# Variants of a minibinder against a Cof-type HAD-IIB family hydrolase

The target is a Cof-type HAD-IIB family hydrolase from the Parcubacteria group.

Target sequence: MFSTNRQDFSKLLVIDLDDTLIGIGHRISQKNVSAVRRAARQGVAVTIATGRTFQTTQPFAKQLGIRLPLICYHGALVRTEHKVYIERMLPEFFIRSLIAFASRHKVQVCFYVSHHNIIYFNRPLDAFAKEYLNKIERVREITLVDFSTYTLLRTPIKCMMIGPEDKIARLEKLARKRWRTEMYITRSRPTLLEFLNNDISKGKAVEFIAKKFHIQPRNVVVIGDSYNDISMFRVAGTSIAVKNAPHEVEQAADHVVASWNHDGVAEAVEKFVVER

Starting binder sequence: PSEELLEAHDAQIEALRKMRRLKYGEGEDPRAALEEYRRARDRLSRVPGGRRVVKAHAAYAQELLGVVAEAMR

All structures and binding effects described here are computed predictions, and none has been measured.

## Tyrosine in place of His9, lysine in place of Arg17

With tyrosine in place of His9 and lysine in place of Arg17, predicted binding is essentially unchanged. Both lie in the binder's first helix. Like histidine, Tyr9 hydrogen-bonds to target Tyr120 and rests against Leu153. Lys17 trades the salt bridge with target Glu141 for contact with Ile118 and a hydrogen bond to the His116 backbone. The starting design remains the template, the best design so far, on which the next variant is built.

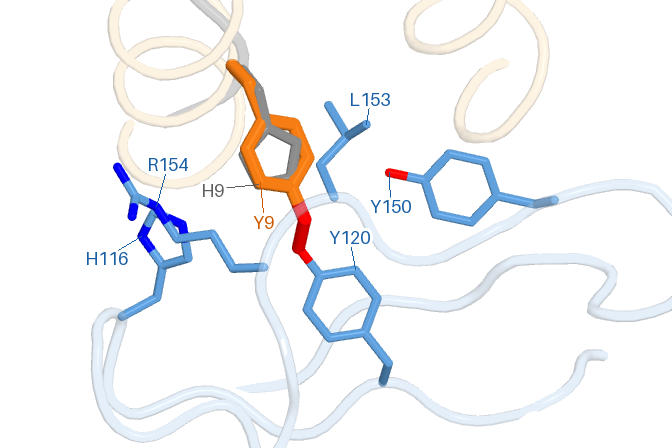
Tyrosine (orange) in place of binder His9 (gray), with target residues including Tyr120 and Leu153 in blue. Here and below, any dashes link polar atoms that lie close in one sampled model; the discussion ignores those that don't recur across predictions.

## Glutamine in place of Arg17, proline in place of Ala59

The variant with glutamine in place of Arg17 and proline in place of Ala59 ranks better and becomes the template. Neutral Gln17 gives up the salt bridge but still touches target Glu141, adding contact with Ile118 and a hydrogen bond to the Ile142 backbone. Pro59, in the binder's third helix, lies against target Arg123 as alanine did. An amide may suit the exposed backbone here, although neither change is tested alone.

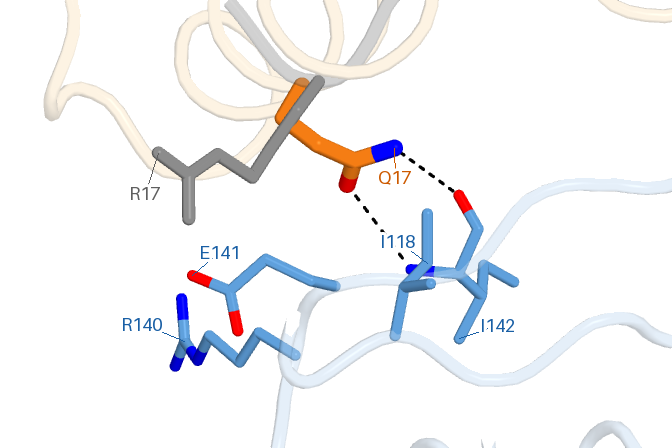
Glutamine in place of binder Arg17, with target Ile118, Glu141 and Ile142.

## Phenylalanine in place of Leu6, lysine in place of Arg20, glutamate in place of Arg52

Phenylalanine in place of Leu6, lysine in place of Arg20 and glutamate in place of Arg52 greatly reduce predicted binding. In the template, Leu6 sits against target Leu153 and Arg154, Arg20 hydrogen-bonds to the backbone of target Arg140, and Arg52 only grazes target Tyr150. The variant cannot be placed reliably on the target, so contacts cannot identify the cause. It is discarded.

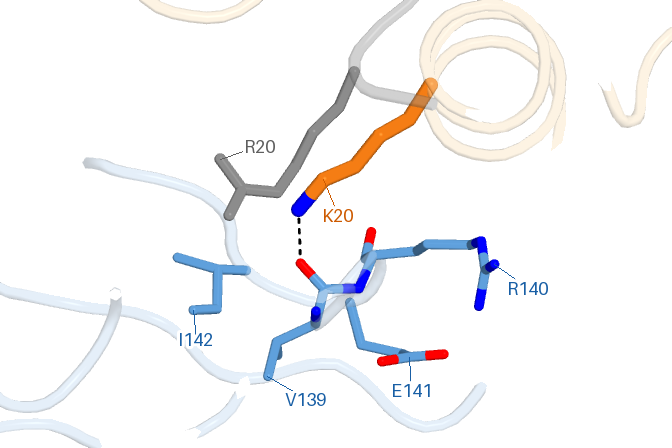
Lysine in place of binder Arg20, with target Arg140 and Ile142.

## Valine in place of Pro1, phenylalanine in place of Tyr24, lysine in place of Arg52

Valine in place of Pro1, phenylalanine in place of Tyr24 and lysine in place of Arg52 leave predicted affinity about the same. Val1 brushes target Leu153 as proline did, and Lys52 loses only a marginal contact. Phe24 still meets target Arg140, suggesting that the tyrosine hydroxyl adds little. The template stays as it is.

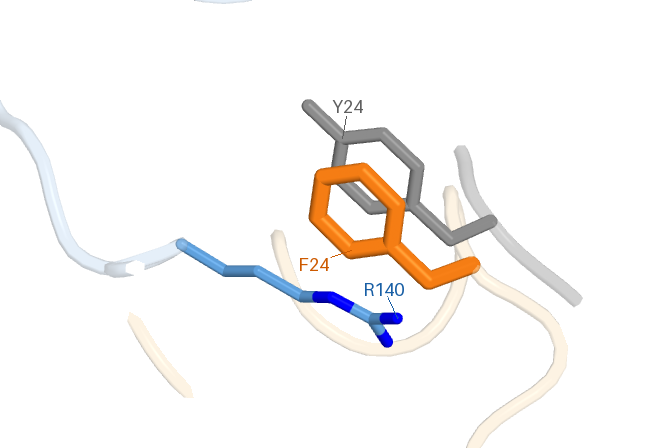
Phenylalanine in place of binder Tyr24, with target Arg140.

## Glutamate in place of His9 and Gln62

Glutamate in place of both His9 and Gln62 is predicted to stabilize the complex, and both changes are kept. Glu9 preserves the hydrogen bond to target Tyr120 and adds one to Tyr150, whereas binder Glu62 makes no lasting contact. A carboxylate accepting bonds from both tyrosine hydroxyls is a plausible source of the gain. The improvement comes despite losses elsewhere, including the salt bridge from binder Arg21 to target Glu141.

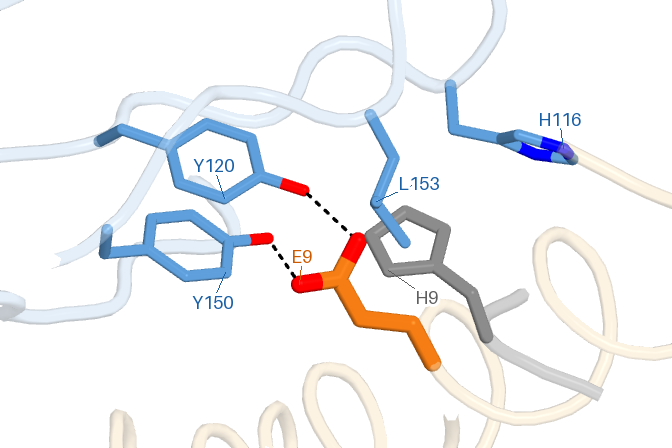
Glutamate in place of binder His9, with target Tyr120, Tyr150 and Leu153.

## Valine in place of Ile13, asparagine in place of Gln17, glutamate in place of Lys23

With valine in place of Ile13, asparagine in place of Gln17 and glutamate in place of Lys23, predicted affinity is higher, giving a new template. The smaller Val13 touches target Ile118 and Thr143 but no longer Tyr120. In the preceding template, Gln17 bonds to the target backbone at Arg138, Arg140 and Ile142; of these bonds, Asn17 keeps only the last. Binder Arg20 shifts its backbone bond from target Arg138 to Arg140, and binder position 23 stays out of contact. Shorter side chains may let the helix settle better, but the contacts do not clearly explain the gain.

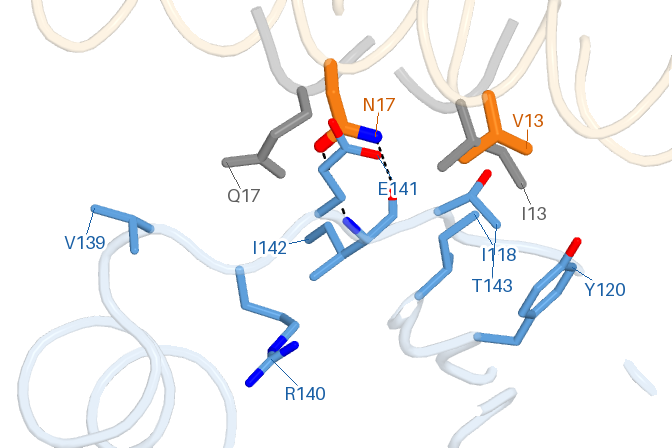
Asparagine in place of binder Gln17 and valine in place of Ile13, with target Ile118, Ile142 and Thr143.

## Arginine in place of Glu7 and Asn17, glutamate in place of Arg41

Arginine in place of both Glu7 and Asn17, with glutamate in place of Arg41, ranks far worse and is not retained. Arg17 restores the salt bridge to target Glu141 but loses the Ile142 backbone bond, which may be the more valuable interaction. Neither Arg7 nor Glu41 steadily engages the target, though their reversed charges could also contribute.

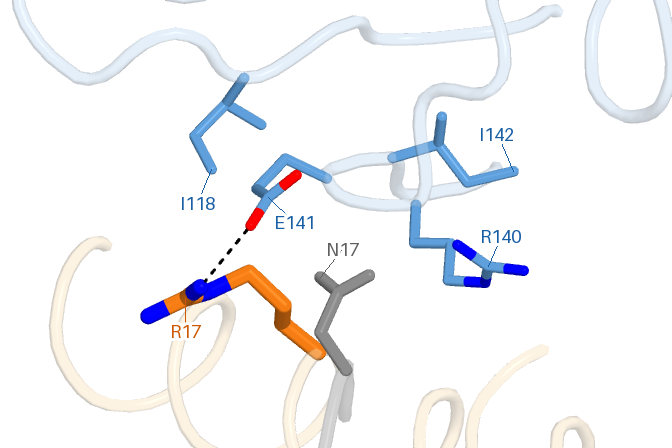
Arginine in place of binder Asn17, with target Glu141 and Ile142.

## Leucine in place of Glu9, histidine in place of Asp10

The variant with leucine in place of Glu9 and histidine in place of Asp10 is expected to be a much weaker binder and is dropped. No dependable binding arrangement emerges, so any explanation rests on the old contacts. Leucine cannot hydrogen-bond to target Tyr120 and Tyr150. Histidine lacks the negative charge with which Asp10 pairs with target Arg154.

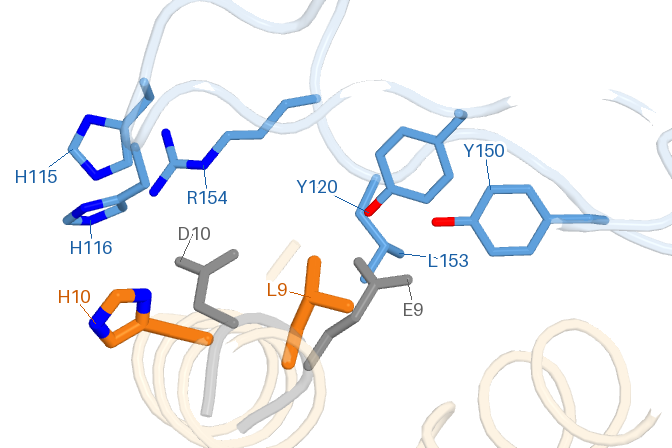
Leucine in place of binder Glu9 and histidine in place of Asp10, with target Tyr120, Tyr150 and Arg154.

## Arginine in place of Asn17, lysine in place of His57

Arginine in place of Asn17 and lysine in place of His57 are predicted to destabilize the complex strongly. Arg17 again forms a salt bridge with target Glu141 and forfeits the Ile142 backbone bond, although it also reaches Ile118 and the His116 backbone. In the third helix, Lys57 still meets target Val145 but loses histidine's hydrogen bond and packing with Thr143. Looser attachment to this target strand may explain the decline, and the template stands.

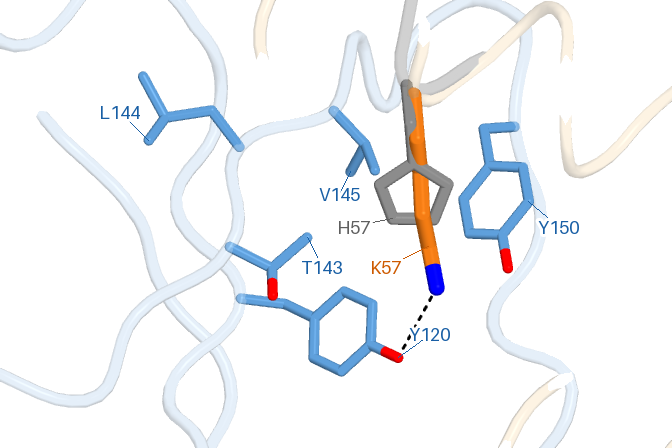
Lysine in place of binder His57, with target Thr143 and Val145.

## Methionine in place of Asp10, glutamate in place of Val13

With methionine in place of Asp10 and glutamate in place of Val13, predicted affinity is lower, so neither is kept. Met10 still touches target His116 but loses the hydrogen bond to it and the salt bridge with Arg154. Glu13 bonds to target Tyr120 while binder Glu9 lets go of it, suggesting that the carboxylates compete. Glu13 also brings a charge against the target's nonpolar Ile118.

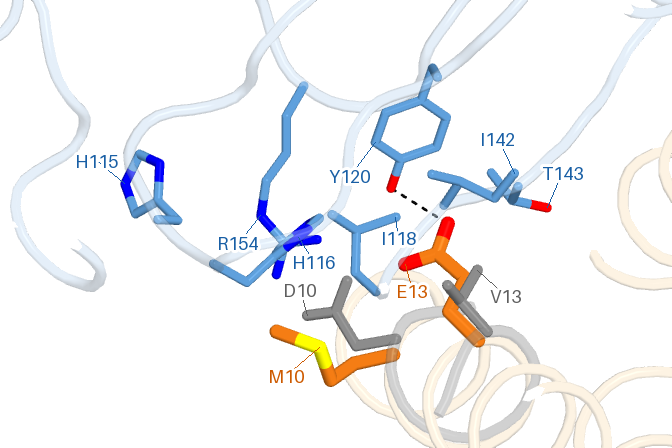
Glutamate in place of binder Val13 and methionine in place of Asp10, with target His116, Ile118, Tyr120 and Arg154.

## Alanine in place of Leu5, histidine in place of Leu6

Alanine in place of Leu5 and histidine in place of Leu6 sharply reduce predicted binding. Both leucines cover target Leu153, which Ala5 scarcely reaches. His6 maintains contact with target Leu153 and Arg154 but is more polar, and binder Glu9 loses its bond to target Tyr120. Poorer hydrophobic cover is a likely cause, and the template keeps its leucines.

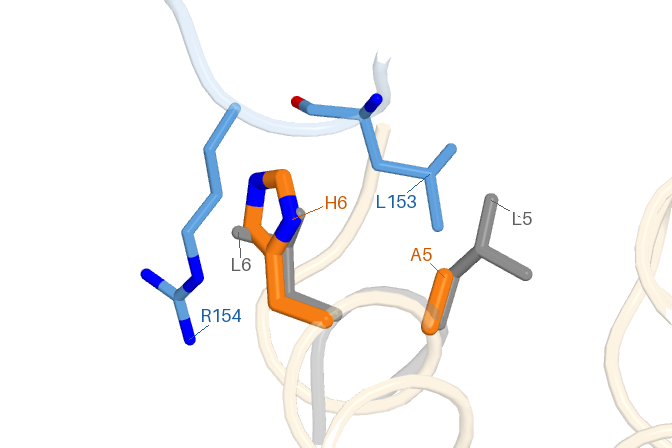
Histidine in place of binder Leu6 and alanine in place of Leu5, with target Leu153 and Arg154.

## Glutamine in place of Arg20, tryptophan in place of Glu63

The variant with glutamine in place of Arg20 and tryptophan in place of Glu63 ranks worse and is set aside. Gln20 keeps the backbone bond to target Arg140 but leans on that residue instead of Ile142. Trp63 finds no stable partner, whereas Glu63 forms a salt bridge with target Arg123. Either loss could account for the result.

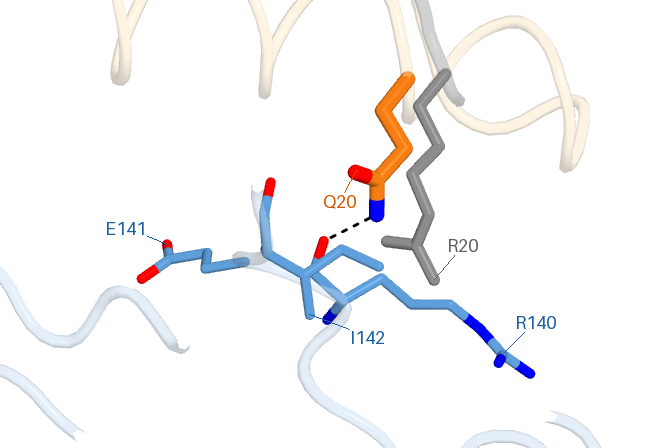
Glutamine in place of binder Arg20, with target Arg140 and Ile142.

## Histidine in place of Glu9, glutamate in place of Tyr60

Histidine in place of Glu9 and glutamate in place of Tyr60 give much lower predicted affinity and are not carried forward. His9 bonds to target Tyr120 but not Tyr150. Glu60 stays against target Thr143 and Leu144 and even adds hydrogen bonds to them. These apparently do not offset losing the aromatic ring, the bond to target Tyr150 and binder Arg20's bond to the target backbone.

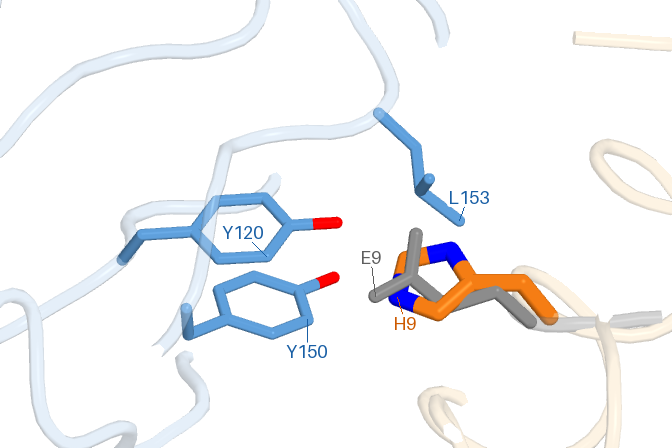
Histidine in place of binder Glu9, with target Tyr120, Tyr150 and Leu153.

## Tyrosine in place of Asn17, methionine in place of Ala56

With tyrosine in place of Asn17 and methionine in place of Ala56, the design ranks far worse, leaving the template unchanged. Tyr17 bonds to the target backbone at His116 instead of Ile142. Whereas Ala56 touches only target Tyr150, Met56 also reaches Tyr120, Val145, Asp146 and Phe147. Binder Glu9 loses its bond to target Tyr150, so the added bulk may disrupt interactions worth more than those it creates.

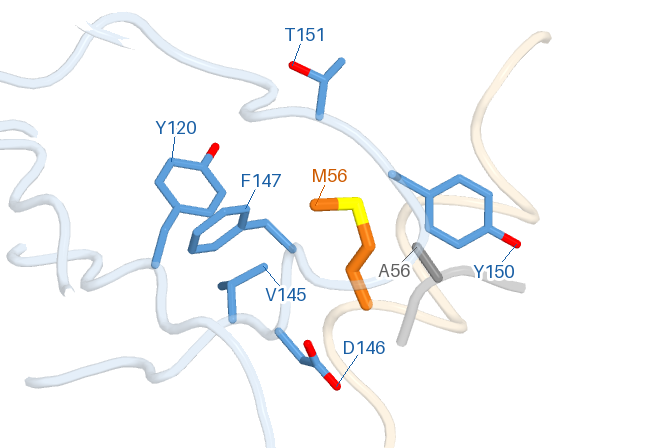
Methionine in place of binder Ala56, with target Tyr120, Val145, Phe147 and Tyr150.

## The final design and what the target favors

The best design is the template established with Val13, Asn17 and Glu23, which also carries Glu9, Pro59 and Glu62. It ranks far better than the start, and its interface is predicted with confidence.

Final binder sequence: PSEELLEAEDAQVEALNKMRRLEYGEGEDPRAALEEYRRARDRLSRVPGGRRVVKAHAPYAEELLGVVAEAMR

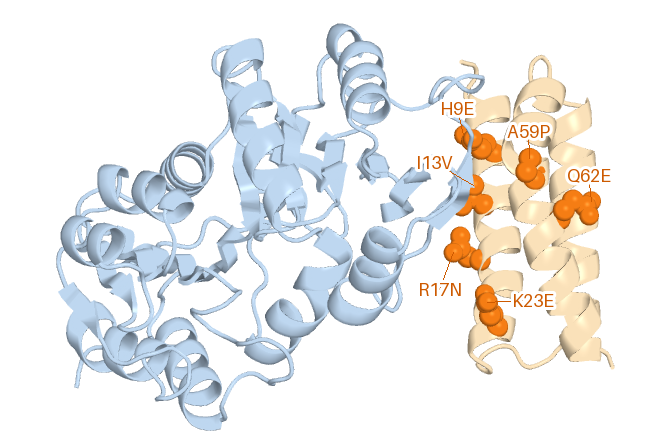
The final complex, with the target in pale blue, the binder in pale orange and side chains that differ from the start as orange spheres.

Because changes always come in groups, preferences at single positions are inferences. Along the first helix, the predictions favor leucines at 5 and 6 against target Leu153, glutamate at 9 bridging target Tyr120 and Tyr150, and aspartate at 10 for target His116 and Arg154. They also favor a compact nonpolar residue at 13 against target Ile118, an amide at 17 for the target's Ile142 backbone, and arginine at 20 for its Arg140 backbone.

In the third helix, they favor a small residue at 56, histidine at 57 and tyrosine at 60 along the target strand from Thr143 to Val145 and nearby Tyr150, and glutamate at 63 opposite target Arg123. They disfavor removing the carboxylates at 9 and 10, adding a competing one at 13, thinning the leucine patch, and placing bulky side chains at 17 or 56, even when these add contacts.